Mutating a minibinder against a STAS/SEC14 domain-containing protein

The target was a STAS/SEC14 domain-containing protein from Bacteroidota.

Target sequence: MKMYQNDHVVVAVEYHAHLLQQVWQGLPSSENYREASLVSLQLAEKHHLSRWLIDQQQLRQFNPMDLQWFTQQWLPEAIYRLPARVRIAVVLTDLNQFNKLGSDLVLRAAFDMNPAIASRYFLDTASARAWLSTPHPSP

Starting binder sequence: QKYSKQTRERQMQLLRMLIRDYKRRGISEDDDSASDFGIEFDPDSDFLRRPPFTLAEARRRLRALQ

Predicted structure:
Amino acid sequence: MKMYQNDHVVVAVEYHAHLLQQVWQGLPSSENYREASLVSLQLAEKHHLSRWLIDQQQLRQFNPMDLQWFTQQWLPEAIYRLPARVRIAVVLTDLNQFNKLGSDLVLRAAFDMNPAIASRYFLDTASARAWLSTPHPSP
Amino acid sequence: QKYSKQTRERQMQLLRMLIRDYKRRGISEDDDSASDFGIEFDPDSDFLRRPPFTLAEARRRLRALQ
């Protein structure tokens, strides 16, 4: 179910799967990047969305200042507001090493703040969805 | 034209961020252990297994874009 859209991203939720999906494209402006990030946080907190699918296959490049804002402002809020066991699947192309570099910086910051976060890279959405659907073992 | 230039500017800025982060953490020039932060990847994909740029490589790439 599409929940938010701008020129650079579609944010969708699959409630039964506790899944938030972002599909990025182009060269997002700071306004569009930061608004989508804040909307995603609100949705994930409200609906307990612990499975994130971040599709970057059509993304050219995030603004690094927005990645800095994300790690310095967004992540500290998200760590307290979201479930502790969040899974993050990032879908890349093999032609875009800089998008992997940007995601490495962000995911490292997230892991430093909460080592229970599980992150994984994929080259296609089907593989990412399969991994996100794997049940967590019950204690 | 505009997208090519803007993409390059963002890539250069991202490399500067990486260099600054590596220096803050005391990472040596050829150390590739900076990628060991709990991210899982498909073991059969050479691209996904590849570590992020070393400090030396980041500097080389930044010079090439300037």

Every structure and binding outcome described here was computed rather than measured.

The first mutation, p.Arg10Tyr, left the binder's predicted hold on the target tighter than that of the starting design. In the binder's first helix, Arg10 had lain against target Leu27 and Gln61 to Pro64, hydrogen bonding to the backbone of Pro28 and Gln61. Tyrosine kept the packing and bonded to target Asn63 instead, suggesting that a ring suited this uncharged patch. Farther along, binder Arg25 traded its proximity to target Arg108 for a salt bridge with Asp112. The mutation was carried forward.

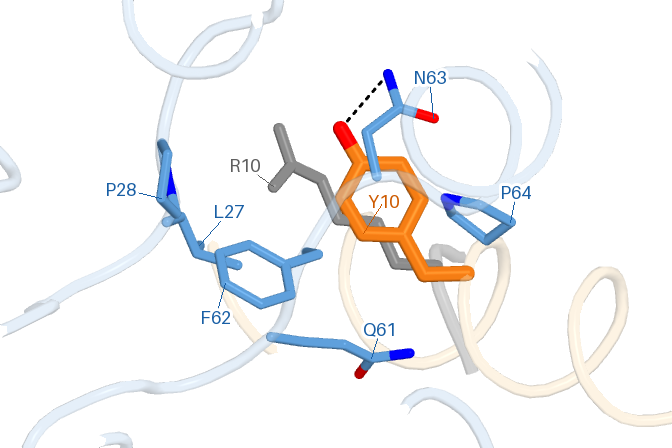
The p.Arg10Tyr mutation, with the old side chain in gray, the new one in orange, and target residues including Leu27, Asn63 and Pro64 in blue. Only one of the repeated predictions is pictured each time, with dashes for its possible hydrogen bonds; only those that persist from model to model count as bonds in the text.

By the model's reckoning, the p.Asp21Leu variant was a weaker binder than the best design so far. Asp21, in the first helix, had touched target Leu105 and formed a salt bridge with Arg108. Leucine hardly reached Leu105 and could not offset the charge of Arg108, which again lay near binder Arg25.

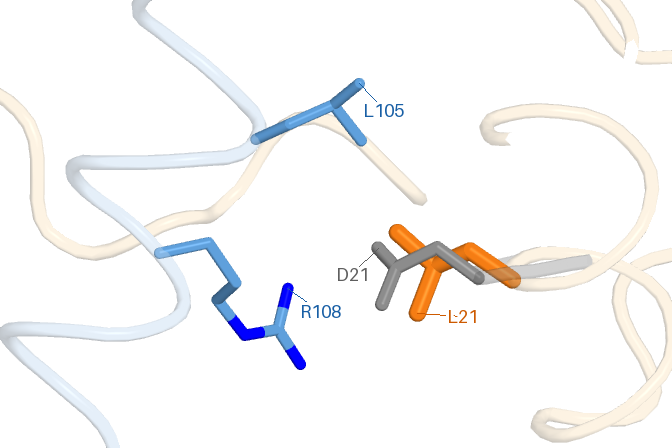
The p.Asp21Leu mutation beside target Leu105 and Arg108.

When p.Gln11Met and p.Ser35Gly were introduced together, predicted binding declined. Methionine in the first helix rested on target Phe98, as glutamine had, while the loop glycine only grazed target Arg108, where serine had had no steady partner. Binder Tyr3 and Arg61 lost contact with target Leu27 and Phe98, respectively, but neither mutation could be blamed alone.

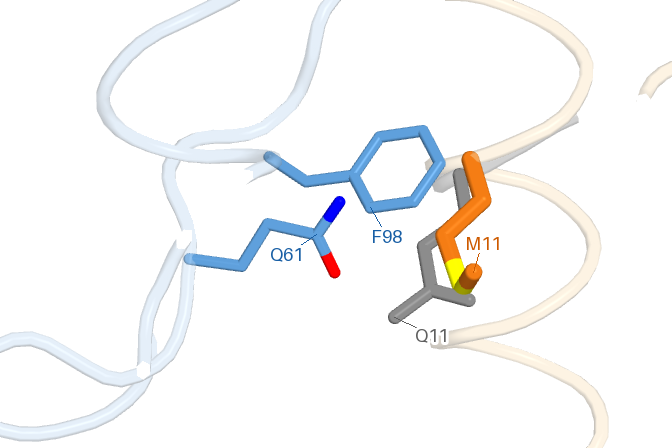
The p.Gln11Met mutation with target Gln61 and Phe98.

Predicted affinity for the variant combining p.Tyr10Phe, p.Gln11Met and p.Phe37Asp went down. Binder Phe10, lacking the hydroxyl, lost the bond to target Asn63 as well as contact with Leu27. Binder Met11 stayed on target Phe98. In the loop, Asp37 added a salt bridge to phenylalanine's former contact with target Arg108, apparently too little to compensate.

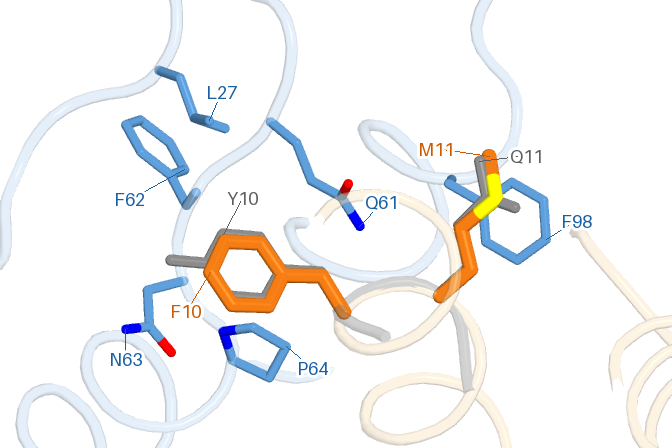
The p.Tyr10Phe and p.Gln11Met mutations with target Leu27, Asn63, Pro64 and Phe98.

The p.Phe41Tyr mutation left the modelled hold about as it was. This loop phenylalanine had only brushed target Arg120 and Tyr121, whereas tyrosine settled against Lys100 and Tyr121 and hydrogen bonded to Asp104. A new hydrogen bond may merely repay the cost of taking its partners out of water. The best design so far still carried only p.Arg10Tyr.

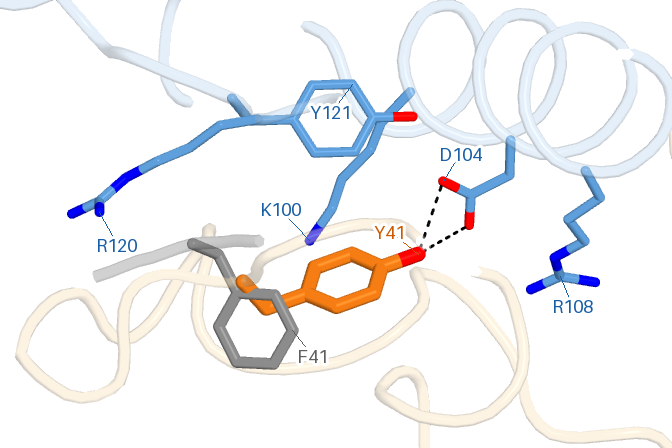
The p.Phe41Tyr mutation among target Lys100, Asp104 and Tyr121.

The variant with p.Asp21Pro and p.Asp42Tyr was computed to be a far weaker binder. Binder Pro21 gave up aspartate's contacts with target Leu105 and Arg108, while loop residue 42 remained at the fringe of target Arg120. Proline has no backbone amide hydrogen and may also have disturbed the first helix, where Met17 lost target Leu105, although its effect was not isolated.

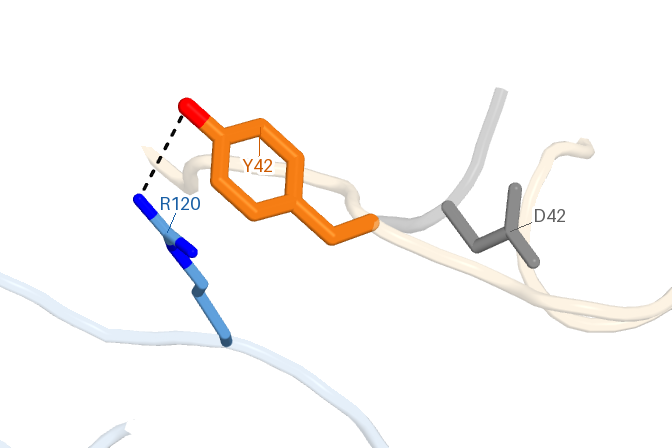
The p.Asp42Tyr mutation near target Arg120.

With p.Glu40Asn introduced, predicted binding held roughly steady. The loop residue exchanged a salt bridge with target Arg120 for a hydrogen bond and kept its backbone pairing with target Ser119 and Tyr121. The main chain therefore seemed to matter more here than the charge. Glu40 was retained.

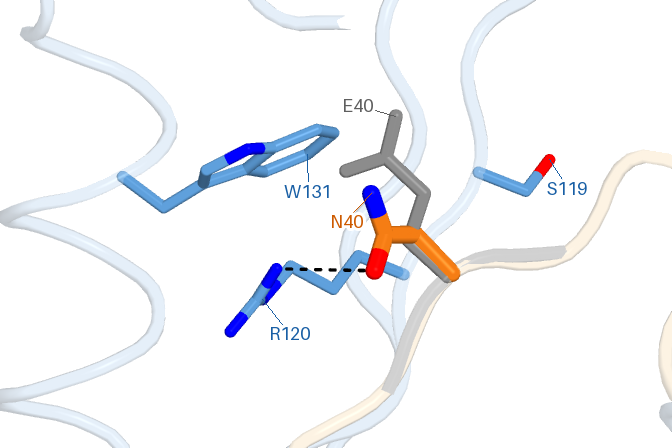
The p.Glu40Asn mutation with target Ser119, Arg120 and Trp131.

Computed affinity for the p.Tyr10His, p.Gly38Ile and p.Phe53Trp variant fell. The smaller ring of binder His10 lost contact with target Phe62 and the bond to Asn63, though its backbone bonded to Gln61. In the loop, isoleucine leaned on target Phe111, which glycine had scarcely reached, and tryptophan kept phenylalanine's partners, target Phe98 and Leu101. The adjacent binder residues Phe37 and Pro52 lost packing, so the added bulk may have displaced the loop.

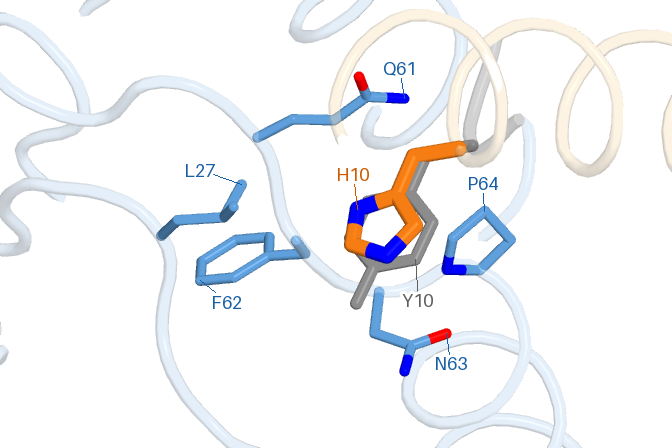
The p.Tyr10His mutation against target Leu27 and Gln61 to Pro64.

Together, p.Gln11Met and p.Gln13Met left the predicted hold far looser. Both first-helix positions kept their target partners, Phe98 and Pro64 respectively, and Met13 also reached target Met65. Nearby, however, binder Tyr3, Tyr10 and Leu14 lost their packing against target Leu27, Asn63 and Pro64. The helix may have shifted, but the mutated residues' own contacts did not explain so large a loss.

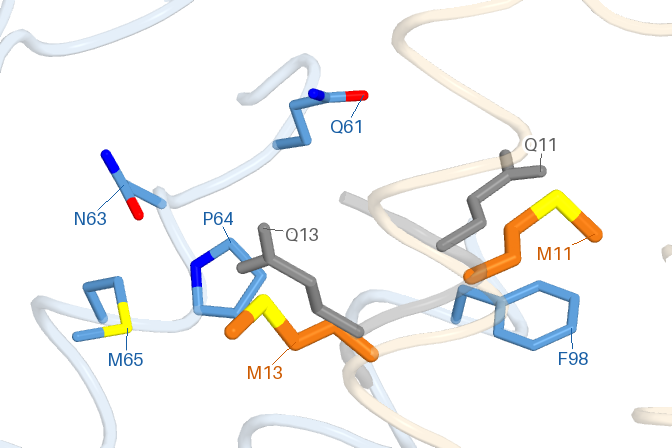
The p.Gln13Met and p.Gln11Met mutations with target Pro64, Met65 and Phe98.

The model rated the p.Tyr3Trp, p.Arg25Lys and p.Phe47Thr variant a weaker binder. Phe47, in the binder's loop, had nestled among target Leu92 to Asp94, Asn96, Gln97, Lys100 and Leu123, whereas the small threonine only skimmed Asp94. Binder Lys25 lost the salt bridge to target Asp112 and approached the like charge of Arg108. These losses probably outweighed the wider reach of binder Trp3, which added target Gly26 and Arg60 to Leu27.

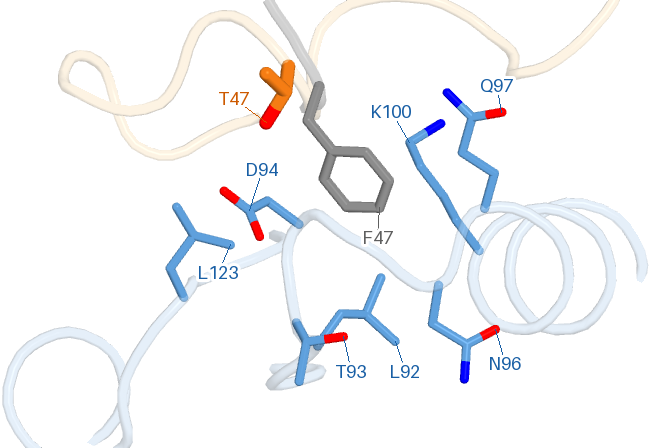
The p.Phe47Thr mutation among target Leu92, Asp94, Gln97, Lys100 and Leu123.

When p.Ser35Gly, p.Phe41Tyr and p.Pro52Ala were introduced into the loop, predicted binding improved. Binder Pro52 had rested on target Gln97, Lys100 and Leu101. Alanine stayed against the latter two and made backbone hydrogen bonds to Gln97 and Asp104, plausibly helped by the amide hydrogen that proline lacks. Binder Tyr41 again bonded to target Asp104, and residue 35 still had no steady partner. Elsewhere, binder Gly38 paired with the backbone of target Ser119, while binder Asp21 lost its salt bridge. Since p.Phe41Tyr alone had been neutral, Ala52 was a likely but unproven contributor. All three mutations joined Tyr10 in the best design so far.

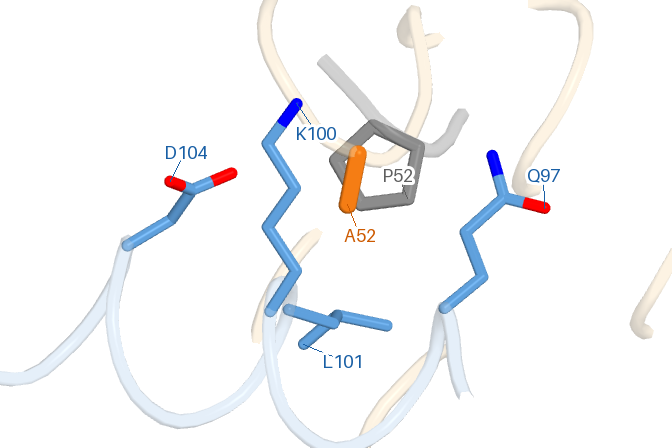
The p.Pro52Ala mutation with target Gln97, Lys100, Leu101 and Asp104.

Predicted affinity for the p.Tyr41Asn and p.Leu48Glu variant stayed about the same. Asparagine gave up tyrosine's contacts with target Lys100, Asp104 and Tyr121. Glutamate replaced leucine's packing along target Tyr121 to Leu123 with a salt bridge to Arg120, while binder Glu40 lost its own. The contacts did not explain why these loop changes cost so little, and neither was kept.

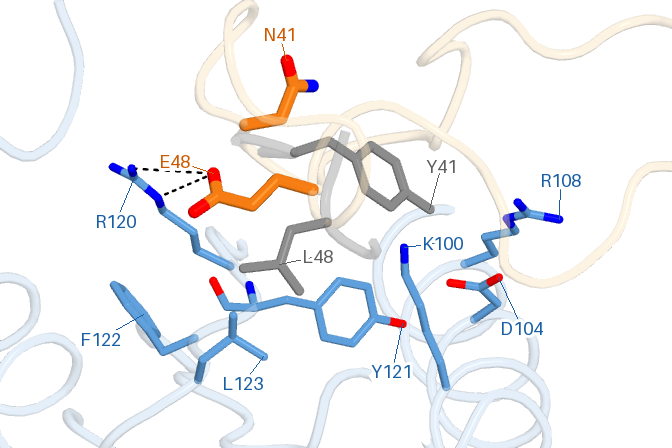
The p.Leu48Glu and p.Tyr41Asn mutations with target Lys100, Asp104 and Arg120 to Leu123.

The pair p.Tyr10Asn and p.Gln13Met left the computed hold essentially unchanged and was not adopted. Binder Asn10 lost target Phe62 and Asn63 but hydrogen bonded to Gln61, while binder Met13 extended from target Pro64 to Met65. The effects may have cancelled, or a ring at position 10 may have been dispensable.

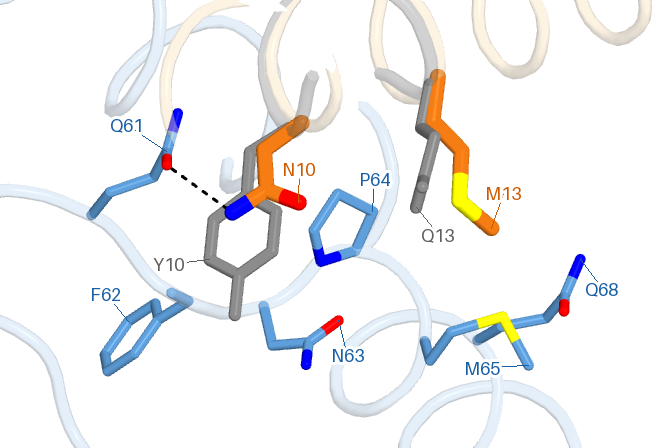
The p.Tyr10Asn and p.Gln13Met mutations along target Gln61 to Met65.

As modelled, the p.Arg25Asn and p.Ala52Thr variant bound more weakly than the best design so far. Threonine added hydrogen bonds to target Lys100 and Leu101, but binder Phe47 lost its backbone bond to Lys100. The short, neutral Asn25 lay against target Arg108, and both it and binder Arg24 were left without salt bridges to target Asp112. Either loss could have contributed, despite binder Asp21 regaining its bridge to Arg108.

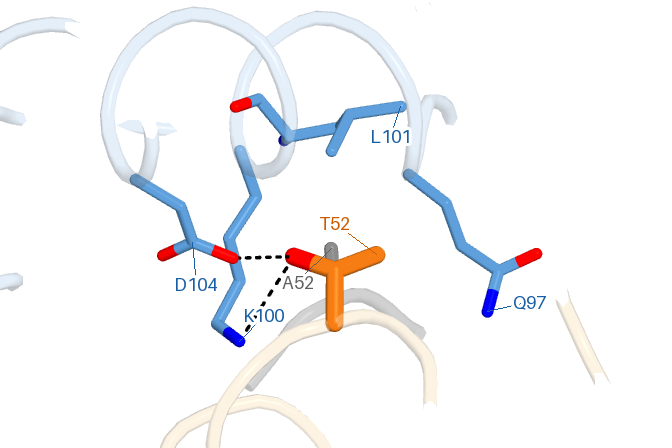
The p.Ala52Thr mutation with target Gln97, Lys100, Leu101 and Asp104.

On introduction of p.Tyr41Trp, p.Asp42Lys and p.Leu48Arg, modelled binding declined. Tryptophan preserved tyrosine's packing but not its bond to target Asp104. Lysine lost aspartate's faint contact with target Arg120, and arginine abandoned leucine's place on target Tyr121 to Leu123. Because glutamate had been tolerated at binder position 48, added positive charge near Arg120 seemed a likelier cause than lost packing alone.

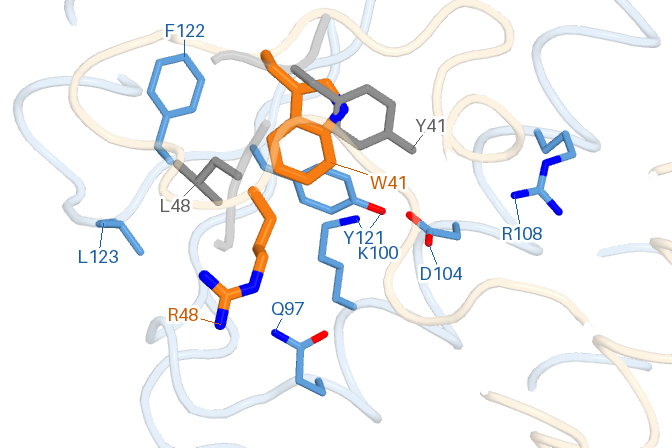
The p.Tyr41Trp and p.Leu48Arg mutations with target Lys100, Asp104 and Tyr121 to Leu123.

Expected affinity for the p.Arg24Gln and p.Glu40Arg variant remained about level, and neither mutation was kept. Binder positions 24 and 40 lost their salt bridges to target Asp112 and Arg120, respectively. Arginine still lay along Arg120 and paired with the backbone of target Ser119, again suggesting that position 40 worked chiefly through its main chain.

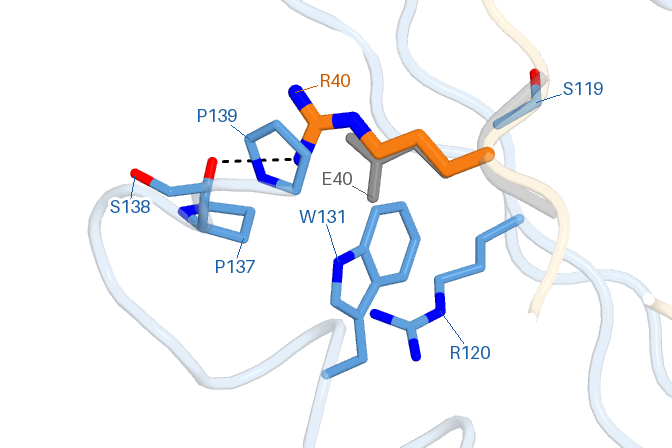
The p.Glu40Arg mutation with target Ser119, Arg120 and Pro139.

Combining p.Tyr10Phe and p.Phe37Asp left the predicted hold tighter, and both were kept. Binder Phe10 stayed against target Gln61, Asn63 and Pro64 without tyrosine's hydrogen bond or its contact with Phe62. Binder Asp37 formed a salt bridge with target Arg108, which phenylalanine had merely touched, and binder Asp36 reached target Phe111. The same pair had fared worse alongside p.Gln11Met in an earlier background. The absence of Met11 could explain the reversal, but so could Arg108 now being free of its bridge to binder Asp21.

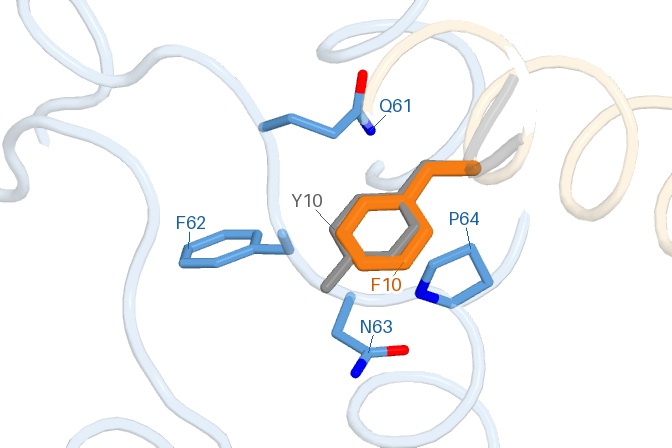
The p.Tyr10Phe mutation against target Gln61 to Pro64.

This variant was the best overall and was predicted to bind far better than the starting design, from which it differed by p.Arg10Phe, p.Ser35Gly, p.Phe37Asp, p.Phe41Tyr and p.Pro52Ala.

Final binder sequence: QKYSKQTREFQMQLLRMLIRDYKRRGISEDDDSAGDDGIEYDPDSDFLRRPAFTLAEARRRLRALQ

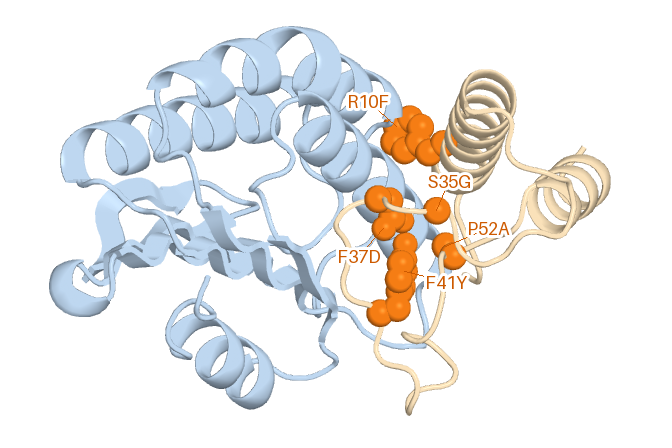
The final complex, with the target in pale blue, the binder in pale orange and side chains that differ from the start as orange spheres.

Overall, the predictions favored a binder that covered target Phe98, Leu101 and Leu105 with nonpolar side chains, supplied by Leu14, Leu15, Met17 and Leu18, which were never varied, and by Phe53. They favored an aromatic ring at binder position 10 against target Gln61 to Pro64, although asparagine was tolerated alongside Met13, and a large nonpolar group at position 47. The preferred charges were an acid within reach of target Arg108, at binder position 21 or 37, and Arg25 facing target Asp112. The loop was also held by backbone hydrogen bonds from Gly38, residue 40 and a small Ala52, while the side chains at 40 and 41 were more forgiving. The changes to avoid, judged mostly from combined mutations, were leucine or proline at 21, methionine at 11, lysine or asparagine at 25, a small residue at 47, and positive charges at 42 and 48.